The target is an anti-sigma factor antagonist from Balneolales, possibly one domain of the full protein:
MKLDLQQNEDYALLTPHASKLDSTVAPDLKSNIILLGNTFDTGGLIINLENVEFADSSGLSALLLAFRMYRDSGRTLVLCCLQERVQKLLDISQLTNSFIIKERLDEAIEVFTAYESDDDEDADDDDDF

The binder is an antibody Fv, a heavy and a light variable domain, and this is the starting design:
VH: QVQLQQPGTDLVKPGASVKLSCKASGYTSTVNLMHWVKQRPGQGLEWIGNIYLNIDYKNQNEKFKNKATLTVDKSSSTAYMHLSSLTSEDSAVYYCAINLDFVLYWGQGTTLTVSS VL: DIVMTQSQKFMSTSVGDRVSVTCKASQNIKSLLAWYQQKPGQSPKALIYSASTRHSGVPDRFTGSGSGTDFTLTISDVQSEDLTEYFCEQLYSAHTTFGGGTKLEIK

Residues are numbered sequentially along each chain as shown. All structures here are computed, and every claim about binding comes from a structure prediction model, not from a laboratory test.

The site has two characters. Heavy-chain CDR-H2 lies over helical target residues Ser57, Leu60, Ser61, Leu64 and Arg68, a largely greasy surface with polar edges. CDR-H3 reaches target Lys88, Asp91 and Ile92, while CDR-L3 gathers around target Gln94 and the loop after it. Heavy His35 and Asn99 also hydrogen-bond to Gln94, and light Lys30 forms a salt bridge with Asp91.

The first design carries two mutations, heavy aspartate 56 to serine in CDR-H2 and light serine 93 to tyrosine in CDR-L3. It scores far below the starting design, which remains the working design. Heavy Asp56 has only a marginal contact with target Arg68, and Ser56 has none that lasts. Light Tyr93 keeps the backbone hydrogen bond to target Gln94 and adds contacts with Asn97 and Asp127. The bulky ring may crowd this spot, but the two mutations are not separated.

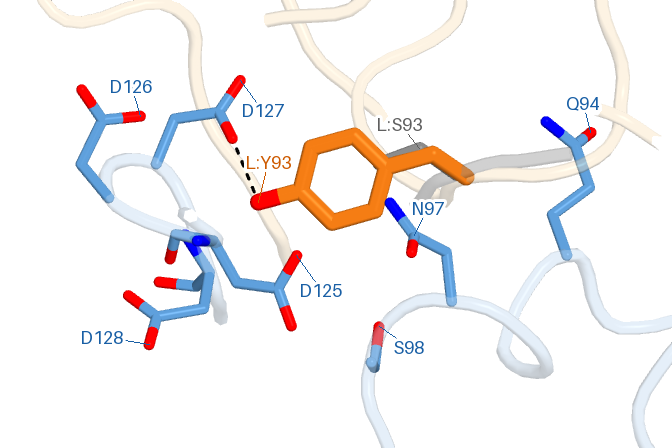
Light serine 93 to tyrosine, with the old side chain in gray, the new one in orange and target residues including Gln94, Asn97 and Asp127 in blue. In every panel, a dashed line is a polar contact in that particular model; a bond that most other predictions lack is treated as absent in the text.

Next come heavy threonine 30 to aspartate in CDR-H1 and heavy tyrosine 57 to phenylalanine in CDR-H2. Predicted affinity is higher, and this becomes the working design. Thr30 only grazes target Ser57; Asp30 hydrogen-bonds to that serine's side chain and backbone, although it also sits near the like charge of target Asp56. Phe57 keeps Tyr57's contacts with Leu64 and Arg68 and adds Phe67. Losing a hydroxyl probably suits these greasy neighbors, though the gain belongs to the pair.

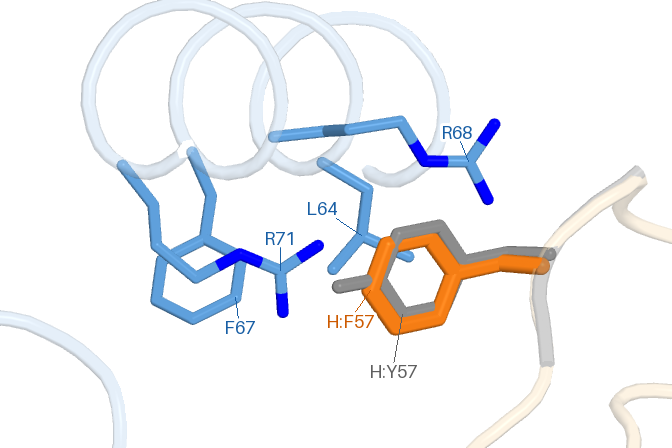
Heavy tyrosine 57 to phenylalanine, beside target Leu64, Phe67 and Arg68.

The following design pairs heavy leucine 33 to isoleucine in CDR-H1 with heavy phenylalanine 102 to tyrosine in CDR-H3. It scores level with the working design, which stays in place. Ile33 holds on to target Gln94 and also touches Ser93, while Tyr102 rests against Asp91 and Ile92 just as Phe102 does. Both swaps are conservative in size, which probably explains the small effect.

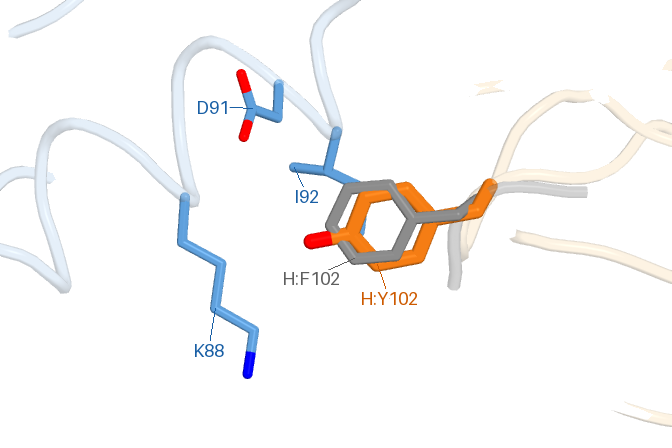
Heavy phenylalanine 102 to tyrosine, near target Lys88, Asp91 and Ile92.

Two CDR-L3 mutations follow, light leucine 91 to arginine and light threonine 96 to serine. Together they are expected to help, and the result is the new working design. Leu91 offers target Gln94 only nonpolar contact; Arg91 keeps that contact and adds a hydrogen bond. Thr96 scarcely meets Gln94, whereas Ser96 hydrogen-bonds to it. A polar glutamine plausibly prefers polar partners, but which mutation matters more is unresolved.

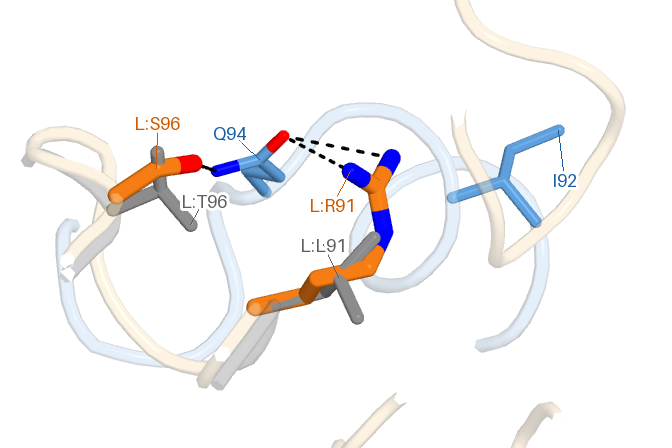
Light leucine 91 to arginine and light threonine 96 to serine, around target Gln94 and Ile92.

Now heavy isoleucine 55 in CDR-H2 becomes phenylalanine, and heavy aspartate 101 in CDR-H3 becomes leucine. Predicted affinity is lower, so the working design is kept. Ile55 nestles among target Ser57, Leu60, Ser61 and Leu64; Phe55 keeps all but Ser57. Leu101 makes no more of Ile92 than Asp101 does. Heavy Asp30 also loses its hydrogen bonds to Ser57, perhaps because the larger ring disturbs this edge of the interface.

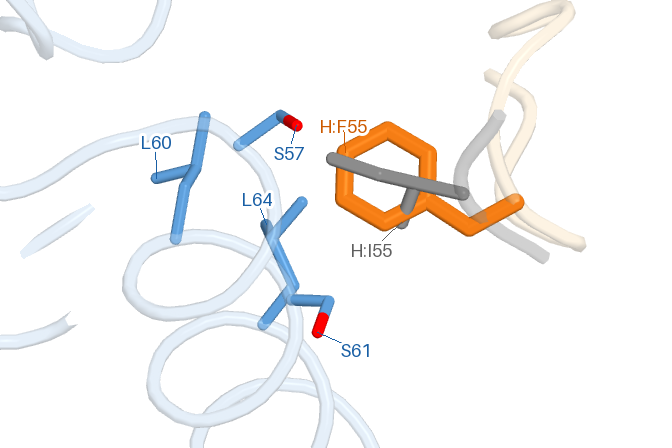
Heavy isoleucine 55 to phenylalanine, over target Ser57, Leu60, Ser61 and Leu64.

In the next design, heavy tyrosine 52 to arginine and heavy phenylalanine 57 to methionine both fall in CDR-H2. The pair scores far below the working design, which does not change. Tyr52 lies against target Leu60 and Leu64; Arg52 gives both up, hydrogen-bonding to the backbone of Ser93 and touching Leu95 instead. Met57 keeps Phe67 and Arg68 but loses Leu64, and the whole binder shifts. A charged side chain is probably a poor replacement for an aromatic one beside two leucines.

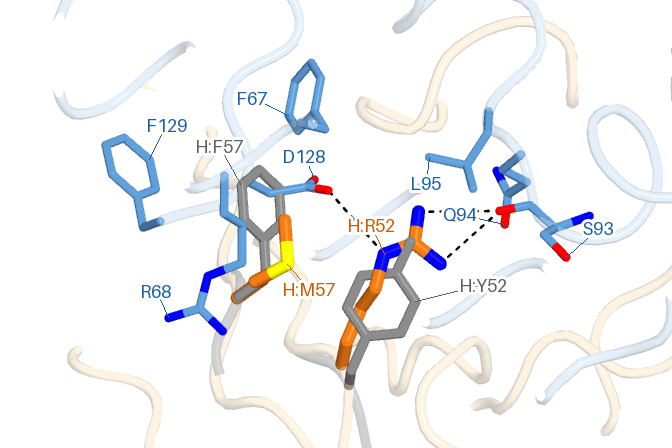
Heavy tyrosine 52 to arginine and heavy phenylalanine 57 to methionine, with the old binder laid onto the new pose near target Phe67, Arg68, Ser93 and Leu95.

Heavy phenylalanine 57 changes again, this time to leucine, alongside light serine 96 to phenylalanine in CDR-L3. The combination is expected to hurt badly, and the working design stands. The model cannot place this binder reliably, so there are no new contacts to interpret. What is at stake is Phe57's contact with target Leu64, Phe67 and Arg68, and Ser96's hydrogen bond to Gln94, which a phenylalanine side chain cannot make.

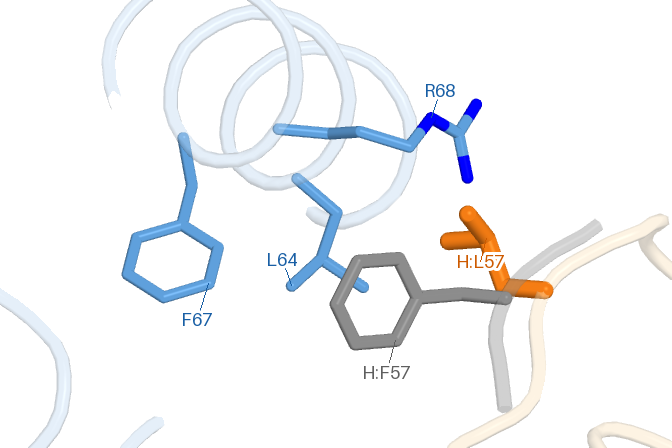
Heavy phenylalanine 57 to leucine, laid onto the earlier design's pose beside target Leu64, Phe67 and Arg68.

Light serine 93 to lysine and light alanine 94 to glycine are neighboring mutations in CDR-L3. This design, too, falls far below the working design and is set aside. In the working design both residues use their backbones to hydrogen-bond with target Gln94. The mutant's position is again too uncertain to read contacts from. Glycine's added flexibility may loosen the loop, but that remains a guess.

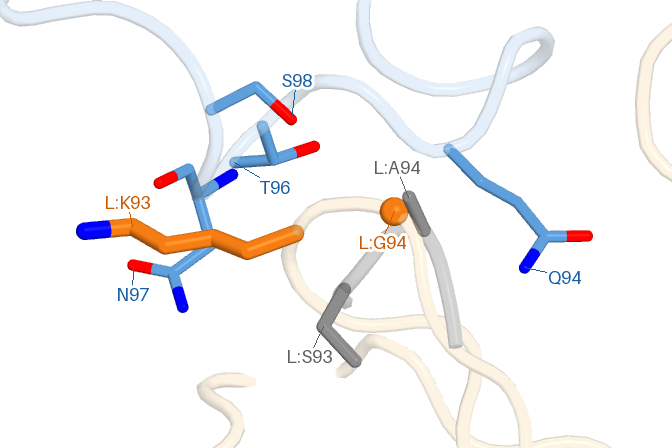
Light serine 93 to lysine and light alanine 94 to glycine, laid onto the earlier design's pose near target Gln94, Thr96, Asn97 and Ser98.

Light serine 31 to asparagine in CDR-L1 is then tried with light arginine 91 to glutamine in CDR-L3. The design scores below the working design, which is retained. Neither Ser31 nor Asn31 has a lasting target contact. At position 91, glutamine still rests on target Gln94 but loses arginine's hydrogen bond. The shorter, uncharged side chain is the likelier cause, even though heavy Tyr52 regains contact with Ser93.

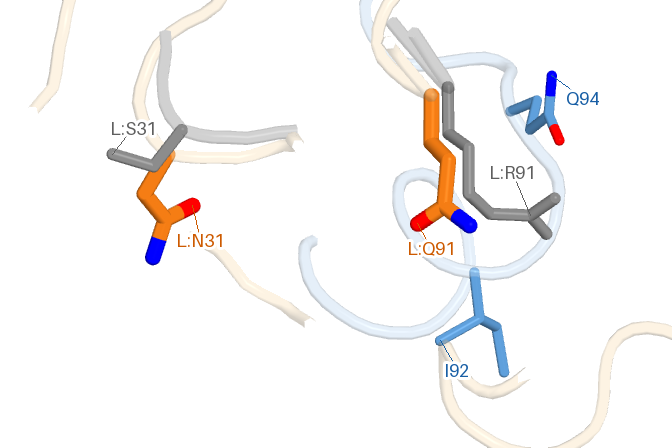
Light arginine 91 to glutamine and light serine 31 to asparagine, near target Gln94 and Ile92.

Heavy aspartate 30 to leucine in CDR-H1 and heavy tyrosine 52 to phenylalanine in CDR-H2 form the next pair. Predicted affinity is higher, and the working design is updated. Leu30 gives up Asp30's hydrogen bonds to target Ser57 and reaches Phe54 and Leu89 instead. Phe52 keeps Leu60 and Leu64 and adds Ser93. Leu30 also removes a negative charge from beside target Asp56, which plausibly helps, though the two mutations are untested apart.

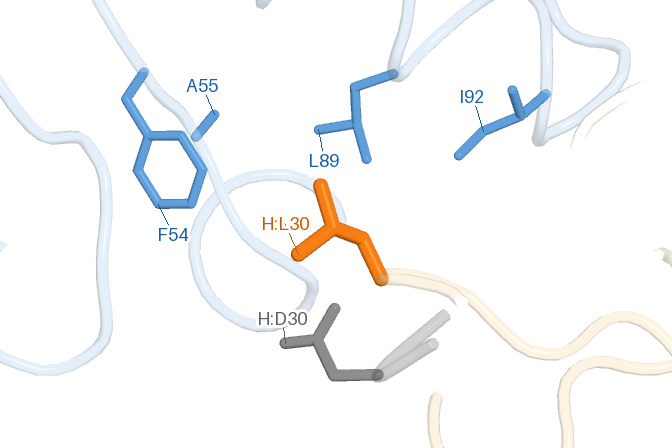
Heavy aspartate 30 to leucine, with the old binder laid onto the new pose near target Phe54, Ala55, Leu89 and Ile92.

Back in CDR-L3, light serine 93 becomes asparagine and light alanine 94 becomes leucine. The outcome is far worse, and the working design holds. Asn93 keeps its backbone hydrogen bond to target Gln94, but Leu94 replaces Ala94's backbone pairing with side-chain contacts to Gln94 and Leu95. The binder shifts, and heavy Leu30 loses Leu89. The extra bulk at position 94 probably disturbs the close approach of this loop.

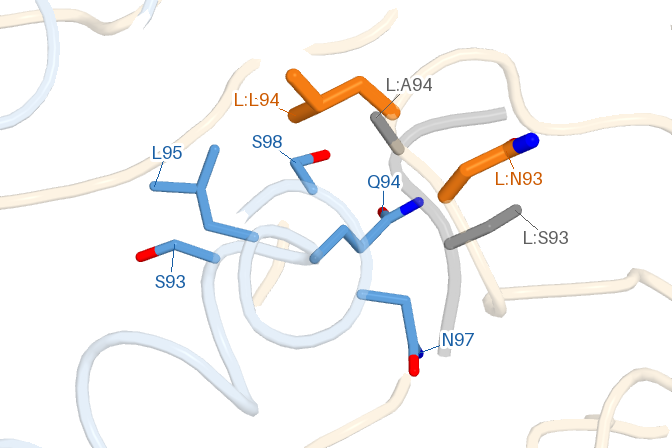
Light alanine 94 to leucine and light serine 93 to asparagine, near target Ser93, Gln94, Leu95 and Asn97.

Light leucine 32 to glutamate in CDR-L1 joins light serine 93 to alanine in CDR-L3. This design scores below the working design and is not adopted. Leu32 touches target Asp91 and Thr96; Glu32 puts a negative charge close to Asp91, and repulsion is a likely cost. Ala93 preserves the backbone hydrogen bond to Gln94, so the contacts give little reason to blame it.

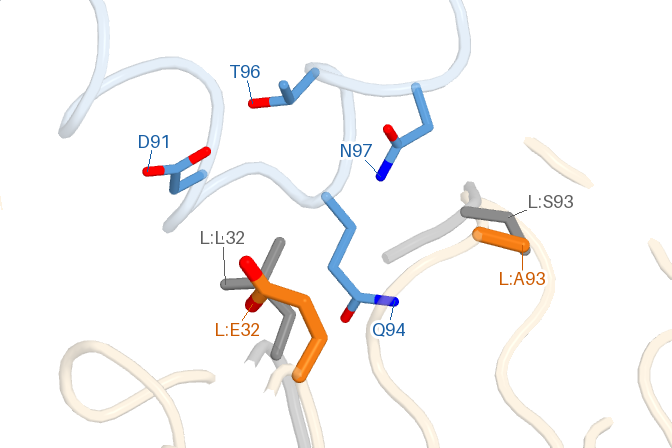
Light leucine 32 to glutamate and light serine 93 to alanine, near target Asp91, Gln94, Thr96 and Asn97.

Heavy histidine 35 to serine in CDR-H1 and heavy asparagine 54 to leucine in CDR-H2 come next. The score is essentially unchanged, so the working design remains. His35 hydrogen-bonds to target Gln94, while Ser35 hardly reaches it. Asn54 has only a slight contact with Ser57, and Leu54 has none that persists. The contacts alone do not explain why losing the histidine's bond costs so little.

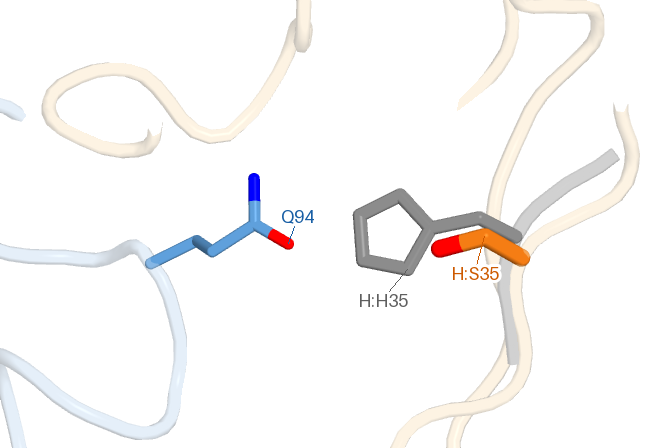
Heavy histidine 35 to serine, beside target Gln94.

Heavy phenylalanine 102 to tyrosine returns, now with light threonine in place of serine 96. Once more the score barely moves, and the working design is kept. Tyr102 retains target Lys88 and Ile92 but loses Asp91, and Thr96 makes the same hydrogen bond to Gln94 as Ser96. The similar size and chemistry of each pair fit the flat result.

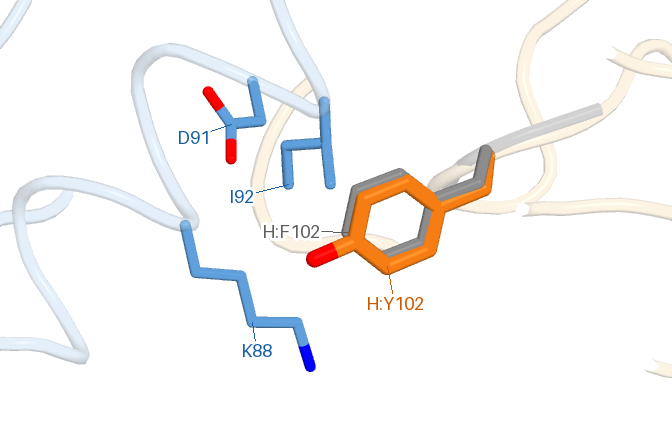
Heavy phenylalanine 102 to tyrosine, near target Lys88, Asp91 and Ile92.

The best design overall is therefore the one that introduces heavy Leu30 and Phe52, and it also carries heavy Phe57 and light Arg91 and Ser96. It is predicted to bind far better than the starting design:
VH: QVQLQQPGTDLVKPGASVKLSCKASGYTSLVNLMHWVKQRPGQGLEWIGNIFLNIDFKNQNEKFKNKATLTVDKSSSTAYMHLSSLTSEDSAVYYCAINLDFVLYWGQGTTLTVSS VL: DIVMTQSQKFMSTSVGDRVSVTCKASQNIKSLLAWYQQKPGQSPKALIYSASTRHSGVPDRFTGSGSGTDFTLTISDVQSEDLTEYFCEQRYSAHSTFGGGTKLEIK

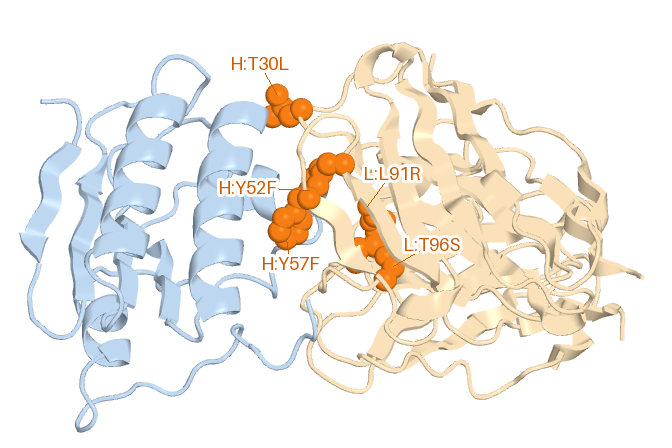
The whole final complex, with the target in pale blue, the binder in pale orange and the side chains that differ from the start as orange spheres.

For this target, the predictions favor a greasy heavy chain and a compact, polar CDR-L3. Heavy positions 52 and 57 carry the contact with Leu60, Leu64, Phe67 and Arg68, and phenylalanine appears in the best design at both; arginine at 52 and methionine or leucine at 57 occur only in much weaker designs, always with a partner mutation. Isoleucine at heavy 55 is the safer choice over phenylalanine. Heavy 30 accepts aspartate, but leucine, reaching Phe54 and Leu89, appears in the better design. Heavy 102 takes phenylalanine or tyrosine equally well.

Around target Gln94, the predictions favor arginine at light 91 and a small hydroxyl side chain, serine or threonine, at light 96. Light 93 and 94 are best left as serine and alanine: every design that changes them scores lower, though never through a single mutation. Finally, avoid placing negative charge at light 32, close to target Asp91, and avoid bulk where the light chain's backbone meets Gln94.